# Editing a helical minibinder against MutL-like protein 3

A phenylalanine stands out at this site on MutL-like protein 3 from Bullifex, its ring offering a broad nonpolar surface on one of the target's helices. The binder is a 64-residue miniprotein that meets the target with two helices and a trailing loop. All structures and binding effects described here are computed, and none has been measured in a laboratory.

Target sequence: MSHGEPDFLFEAVANSLEAGANRIVIDYKRYQEFVDITVTDDGEGFSCDVFSKGVSTKGKNRGNGLFLLKEKALSCSIKRENSFTTLFYRMKLAESSPLSEVLPFIFSYADYEVAIEFVFCSEVLNERISSDALKVEFGTLSSVRALSALKKRFSMFDL

Starting binder: MSIFDFDFSHFSLSEFLSEFDKLFDEFDEGDSEEIEEEFKVALEAMRKYIREAVKNGDSFLFSN

Computed backbone of the complex, before any changes:
């Protein structure tokens, strides 16, 4: 499977971290033909249209971090309410990134004083993964040993 | 390109993850504190680059 496709979940989490989030909750609901993803953070709000295309100071014709998401998703939205920012998007299942390839890197951010929760729901599997629990189990989540172990563990989410 | 030689001036997350998979295989075959330490440096550099890209409104996931 190619790593050349955009990895929107990782981009969404990165935006939450830049917003100063102390807690990020990822809700991942898998259906037969699509996946619904919600990323909720308690960071600062947005001051510009996060889906608009922009020009990088590096001369690249690239948009804000979520521009490509808006172009590829079947549906997406972002809202700010009660000091929480919620990004929602629906993606064709075949176009979503394998969770085992991205989730370990997402959870590794928890070494930087952010709590991350991942809630997975499908017809046959319901799981809740907490960065606090993982840090008790592995210590640091930024080591090659931890990332390798988590990749194997999170393969339970792969098709 | 190995994870230790990754060029963050033209960062691509998909390329970084591909190099990281190669590192998983090398790590599983041997115990190496040197590999672990160099990986920590590369991971921190990646995170710093991503933080700057997001702060400047650049997409770090965009690929050609």

That phenylalanine, target Phe105, lies against Leu17 and Phe20 of the binder's first helix. In each round, a script edits the working design, the best binder so far, and the variant is compared with it.

## The first helix and the target's N-terminus

Round 1 makes L13Y+S14D in the first helix. Binder Leu13 rests on target Phe10, while binder Ser14 has no lasting contact. Relative to the start, the pair is predicted to be highly beneficial for binding. The new Tyr13 keeps Phe10, extends to target His3 and Asp7, and hydrogen-bonds to Asp7; the new Asp14 hydrogen-bonds to His3. Elsewhere, the backbone of binder Phe60 gains a hydrogen bond to target Glu11, and binder Arg51 loses its salt bridge with target Glu18. A ring with a polar tip and a neighbouring carboxylate plausibly suit this partly polar patch, though their shares cannot be separated. Both edits enter the working design.

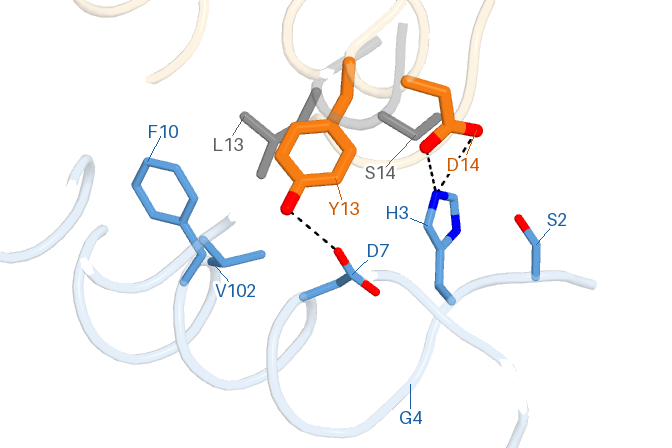
L13Y+S14D near target His3, Asp7 and Phe10, with old side chains in gray, new ones in orange and target residues in blue. In every panel, a dashed line is a polar contact in that particular model; a bond that most other predictions lack is treated as absent in the text.

## The second helix and the loop

Round 2 tests L43N+G57D+F60Y. Binder Leu43, in the second helix, touches target Phe105 and Ser142. In the loop, Gly57 makes a backbone hydrogen bond with target Asn64, and Phe60 lies on target Phe10, Glu11 and Ala14. This combination tends to worsen predicted binding sharply. No reliable pose emerges, so new contacts cannot be read. A polar amide beside Phe105, the loss of glycine's flexibility or an added hydroxyl could each be responsible.

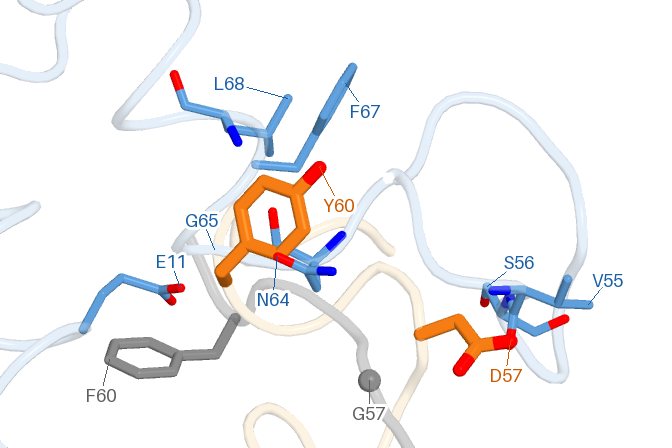
F60Y and G57D, with target Glu11, Ser56, Asn64 and Leu68.

Round 3 changes consecutive loop residues with S59E+F60K+L61R. Binder Ser59 hydrogen-bonds to target Glu11, Arg62 and Gly63; Phe60 covers target Phe10, Glu11 and Ala14; and Leu61 meets target His3, Asp7, Phe8 and Glu11. If these edits are made, binding is likely to be far poorer. The model finds no convincing placement. Although the patch includes acidic residues, charged side chains probably cannot replace the nonpolar packing near its rings.

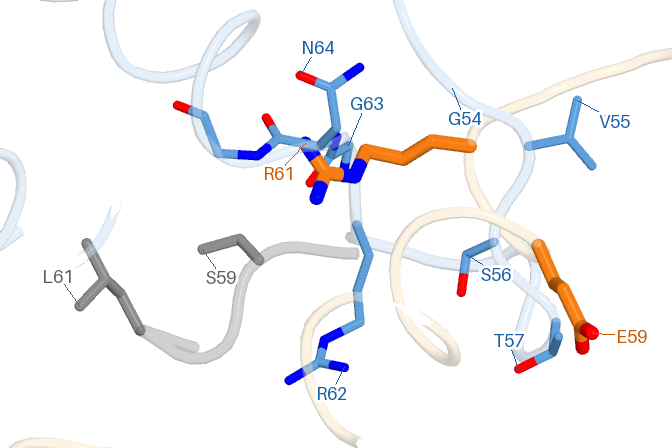
L61R and S59E, with target Ser56, Arg62, Gly63 and Asn64.

Round 4 applies M46F+R47K to the second helix. Binder Met46 only grazes target Phe10. Binder Arg47 lies along target Ser108, Tyr109 and Tyr112 and hydrogen-bonds to Ser108, Tyr112 and Ser142. As a result of the pair, predicted affinity decreases. Phe46 contacts Phe10 and Phe105, and Lys47 keeps much of the arginine's footprint, but the binder shifts and its Tyr13 leaves target His3 and Asp7. The rigid ring may displace the binder, although this round does not isolate it.

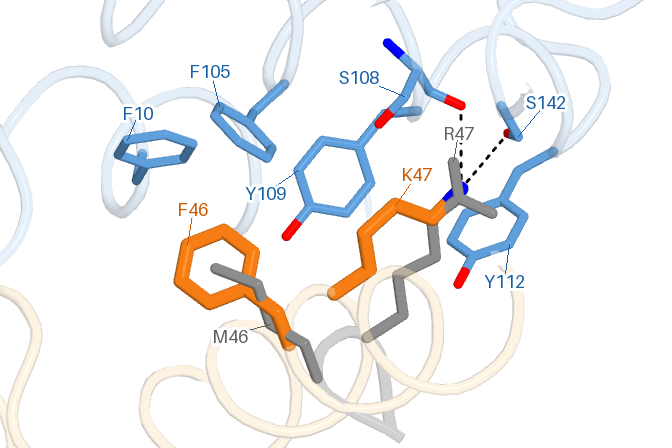
R47K and M46F, with target Phe10, Phe105, Ser108 and Tyr109.

## Contacts around Val144 and Ser56

Round 5 introduces F24W+Y49S+D58A. Binder Phe24, in the first helix, sits against target Phe105, Leu147, Ser148 and Lys151. Tyr49, in the second, brushes target Arg62, and Asp58, in the loop, hydrogen-bonds to target Ser56. The set is likely to be strongly detrimental to binding. With no dependable pose, the cause is uncertain: tryptophan may be too bulky, and the other edits remove a ring and a hydrogen-bonding group.

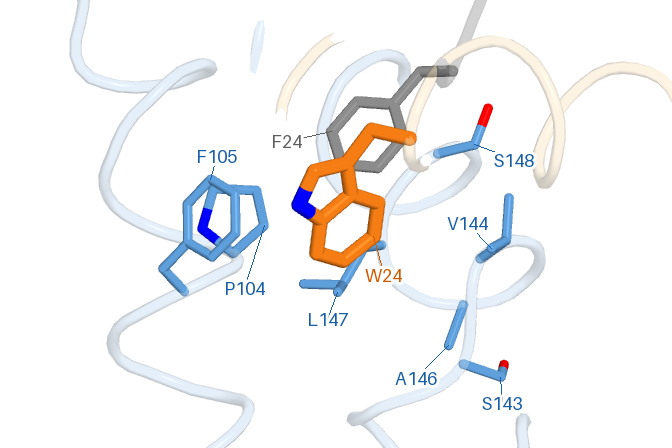
F24W, with target Phe105, Leu147 and Ser148.

Round 6 pairs F27Y+E36D. Binder Phe27, in the first helix, contacts target Val144 and Arg145. Binder Glu36, in the second, lies on target Ser143 and Val144 and hydrogen-bonds to the Val144 backbone. These chemically modest edits tend to weaken modelled binding greatly. The complex is not confidently placed, which suggests that this patch is sensitive to an added hydroxyl, a shorter acid or both.

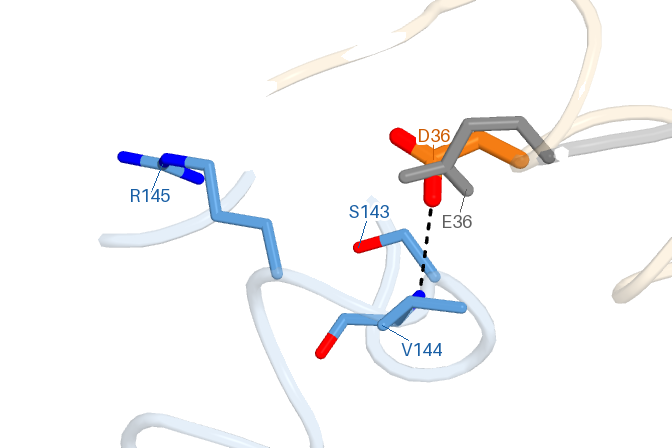
E36D, with target Ser143, Val144 and Arg145.

Round 7 enlarges side chains with V54I+D58E. Binder Val54, late in the second helix, touches target Ala14, Asn15 and Glu18, and binder Asp58 bonds to target Ser56. With these edits, binding is likely to be comparable. Ile54 keeps the valine's partners, while Glu58 trades Ser56 for contact with target Lys60 and a salt bridge with target Arg62. Binder Phe62 gains target Phe8, but binder Leu61 loses a backbone hydrogen bond to target His3. Gains and losses appear to cancel, and the working design still carries only the edits from round 1.

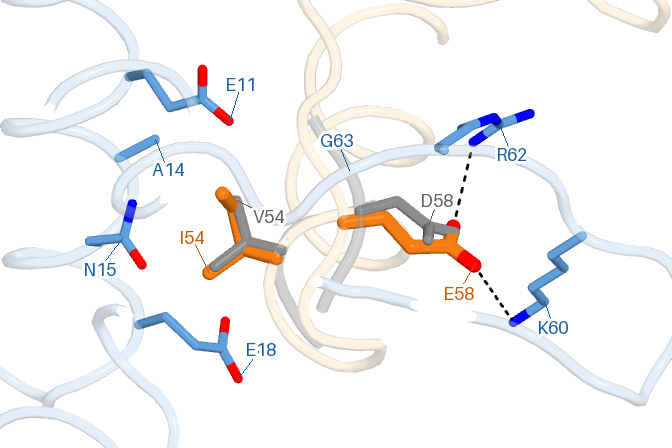
D58E and V54I, with target Ala14, Glu18, Lys60 and Arg62.

## The surface around Phe105 and its flanks

Round 8 tests L17I+L23A+R51A. In the first helix, binder Leu17 contacts target Phe105 and Leu23 contacts target Val144; in the second, Arg51 only skims target Glu18. Predicted affinity falls steeply as a result. No trustworthy pose is available. Isoleucine branches closer to the backbone and may fit Phe105 less well, while alanine at 23 offers little surface to Val144.

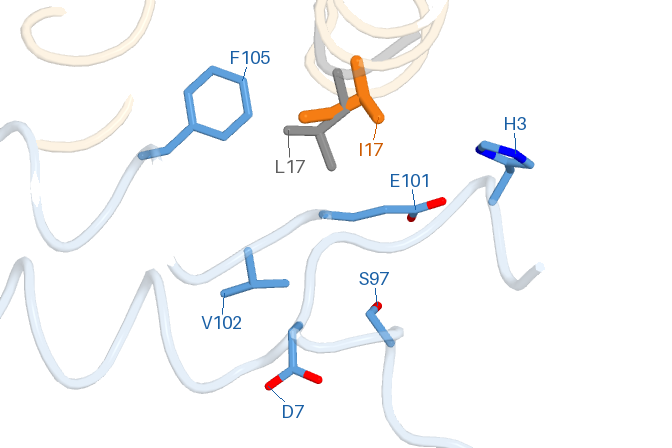
L17I, with target Glu101, Val102 and Phe105.

Round 9 makes F39W+G57T. Binder Phe39, in the second helix, rests on target Ser143, Val144 and Leu147, and binder Gly57 pairs its backbone with target Asn64. The edits are expected to be very detrimental to binding. The variant has no well-defined pose. Both add bulk, so crowding near Leu147 or strain in the loop is plausible.

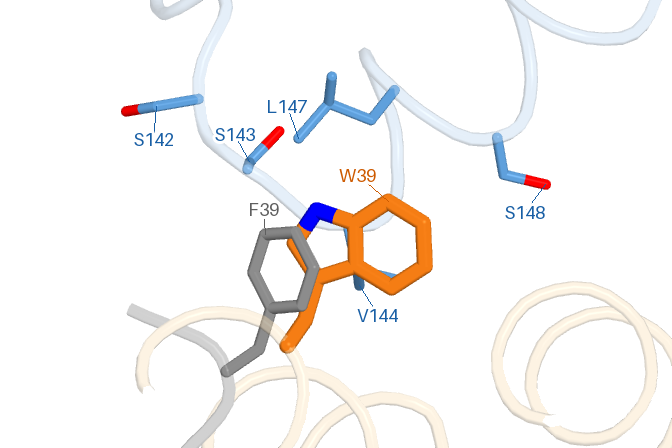
F39W, with target Ser143, Val144 and Leu147.

Round 10 combines E44Q+L61Y. Binder Glu44, in the second helix, hydrogen-bonds to target Tyr112, and binder Leu61 nestles among target His3, Asp7, Phe8 and Glu11. The pair tends to make predicted binding much worse. The model cannot place the binder with confidence. Tyrosine may overfill the leucine's space, though the lost charge at 44 could also matter.

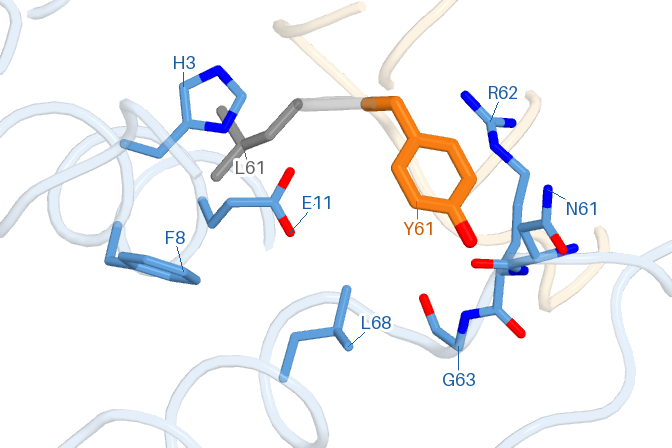
L61Y, with target His3, Phe8 and Glu11.

Round 11 applies F20L+D21W+F60Y. Binder Phe20 meets target Phe105, and binder Asp21 forms a salt bridge with target Lys151 while lying near the like-charged target Glu101. Binder Phe60 covers target Phe10, Glu11 and Ala14. If these edits are made, binding is likely to be much poorer. No credible pose results. Any relief of charge repulsion may be outweighed by losing the salt bridge and the ring at 20. F60Y also appears in round 2, but is never tested alone.

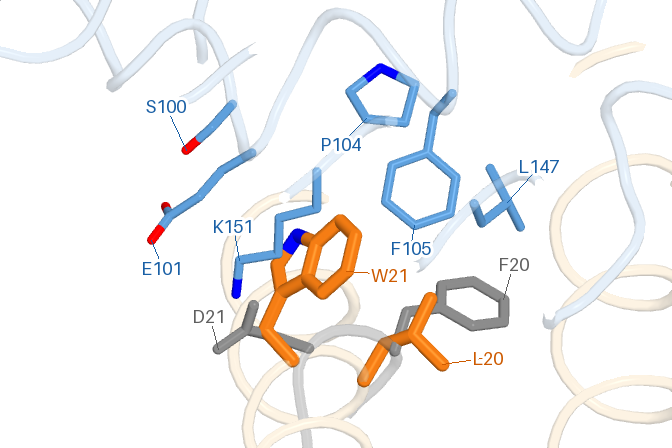
D21W and F20L, with target Glu101, Phe105 and Lys151.

Round 12 shrinks side chains with F24I+R47K+I50V. Binder Phe24 touches target Phe105, Leu147, Ser148 and Lys151; Arg47 engages target Ser108, Tyr109, Tyr112 and Ser142; and Ile50, in the second helix, touches target Phe10. As a result of these edits, predicted affinity increases greatly. Ile24 retains Leu147 and Ser148, Val50 retains Phe10, and Lys47 keeps Tyr109 and hydrogen bonds to the Ser108 backbone and Ser142. Binder Asp28 gains a hydrogen bond to Ser148 and binder Met46 settles onto Phe10, while binder Glu36 and Glu44 lose their hydrogen bonds to target Val144 and Tyr112.

Smaller side chains may let the helices seat more comfortably. Since R47K also features in the weaker variant of round 4, its effect may depend on its neighbours, and no single edit earns the credit. All three join the working design.

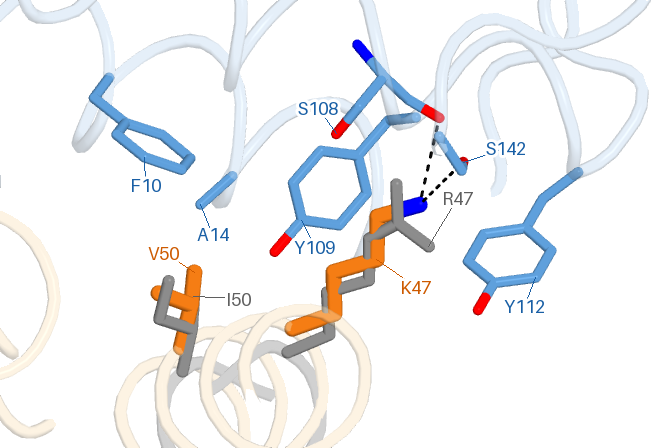
R47K and I50V, with target Phe10, Ser108, Tyr109 and Ser142.

## The helix ends and the loop

Round 13 tests K22L+V54L+D58Q. Binder Lys22, in the first helix, has no persistent target contact. Val54 touches target Ala14, Asn15 and Glu18, and Asp58 now only brushes target Ser56 and the stretch from Arg62 to Gly65. Relative to the working design, the set is likely to be highly detrimental to binding. The pose is unresolved. Leucine lacks the branching near the backbone that valine and isoleucine share, which may matter at 54.

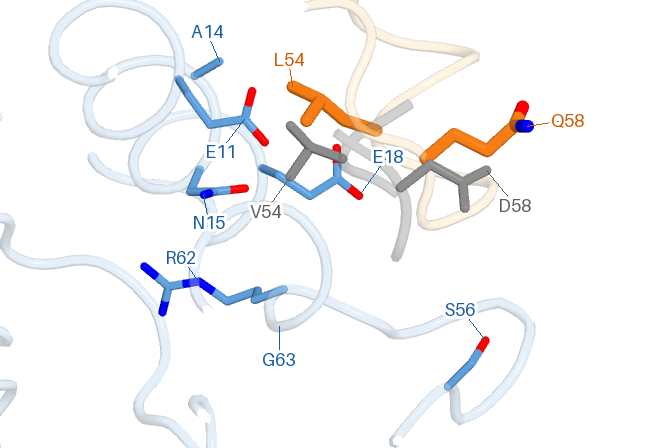
V54L and D58Q, with target Ala14, Asn15, Glu18 and Ser56.

Round 14 makes E36D+D58Q at lightly engaged positions: binder Glu36 grazes target Val144, and Asp58 grazes the target loop around Arg62. The pair tends to worsen computed binding severely. Asp36 nevertheless hydrogen-bonds to the Val144 backbone, Gln58 brushes target Gly65, and binder Phe27 loses target Ser148. These small contact changes do not explain so large a decline.

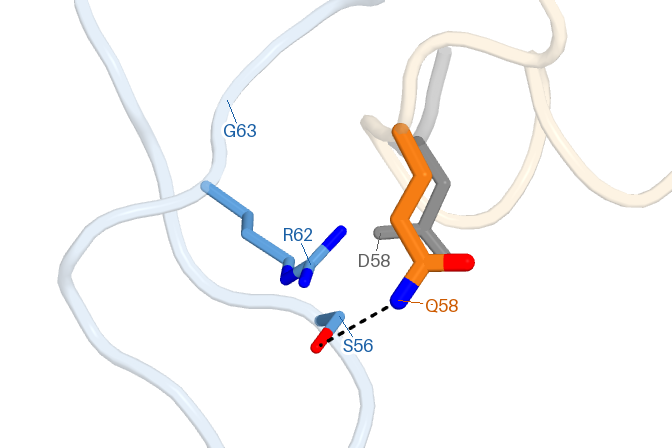
D58Q, with target Ser56, Arg62 and Gly63.

Round 15 introduces F27Y+K55E+N56K. Binder Phe27 lies on target Val144, Arg145 and Ser148. At the end of the second helix, Lys55 rests against target Glu18, and Asn56 has no regular partner. With these edits, binding is likely to be far poorer. The binder shifts, Tyr27 lacks the Ser148 contact, and binder Ile24 leaves target Leu147. Glu55 puts a negative charge beside Glu18, and Lys56 comes near target Arg62, so repulsion may contribute.

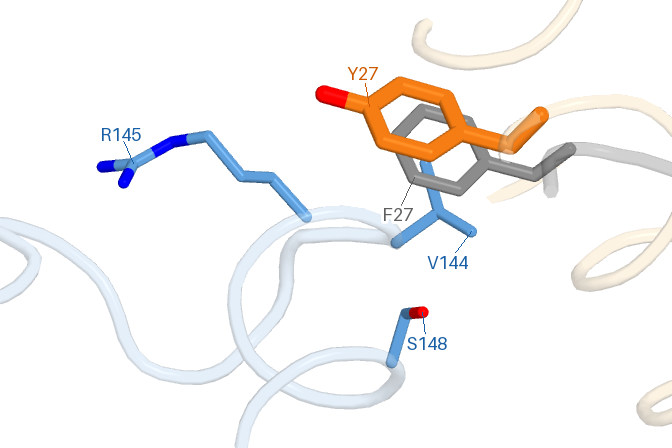
F27Y, with target Val144, Arg145 and Ser148.

Round 16 applies V54L+N56K+F62G. Binder Val54 contacts target Ala14, Asn15 and Glu18, Asn56 has no stable contact, and Phe62, in the loop, lies on target Leu68. Predicted affinity drops sharply as a result. Leu54 misses Glu18, and neither Lys56 nor Gly62 holds a contact. Hydrogen bonds from binder Asp14 to target His3 and from binder Phe60 to target Glu11 also disappear. Removing the ring plausibly loosens the loop, though the other edits may share the cost.

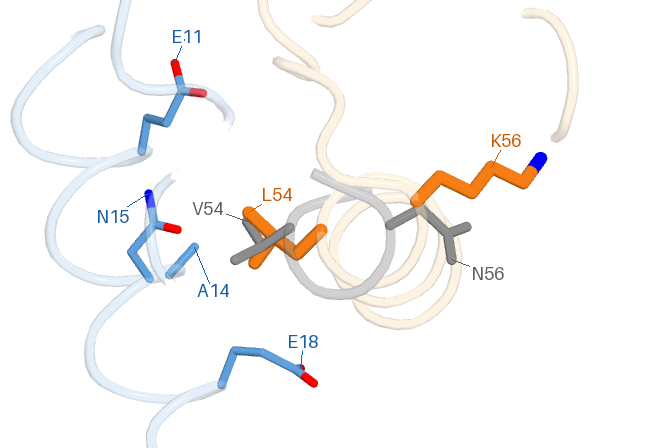
V54L and N56K, with target Ala14, Asn15 and Glu18.

## What the target favors

The best design overall comes from round 12 and carries L13Y+S14D+F24I+R47K+I50V. It has a confidently modelled interface and is predicted to bind far better than the start.

Final binder: MSIFDFDFSHFSYDEFLSEFDKLIDEFDEGDSEEIEEEFKVALEAMKKYVREAVKNGDSFLFSN

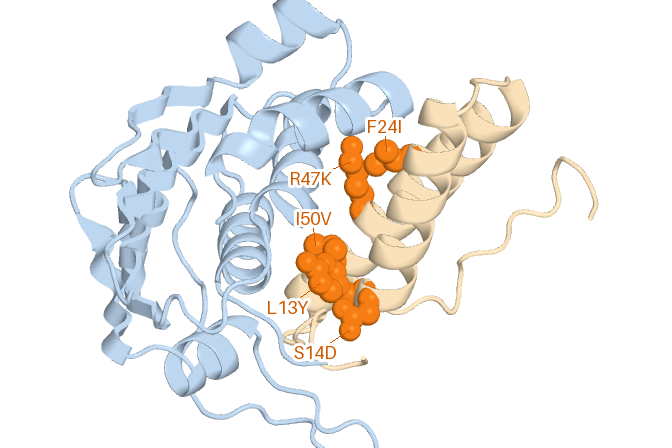
The whole final complex, with the target in pale blue, the binder in pale orange and side chains that differ from the start as orange spheres.

The predictions favor nonpolar side chains of well-matched size. Binder Leu17, Phe20, Leu43 and Met46 cover target Phe105, and binder Tyr13, Met46, Val50 and Phe60 cover target Phe10. Binder Ile24, Phe27 and Phe39 meet the target helix bearing Val144 and Leu147. Valine, or possibly isoleucine, suits position 54, and the loop's Leu61 and Phe62 reach target Phe8 and Leu68.

Polar groups complete the modelled interface. The favored design pairs binder Tyr13 with target Asp7, Asp14 with His3, Asp21 with Lys151, Asp28 with Ser148, Lys47 with Ser108 and Ser142, and Ser59 with Glu11.

The predictions disfavor variants with bulkier rings at binder positions 24, 39, 46 or 61, tyrosine at 27 or 60, leucine at 54, or an acid at 55. The same holds for replacing Gly57, charging the loop's nonpolar residues or removing the Phe62 ring. Because every edit is tested alongside others, these cautions apply most firmly to the combinations tried.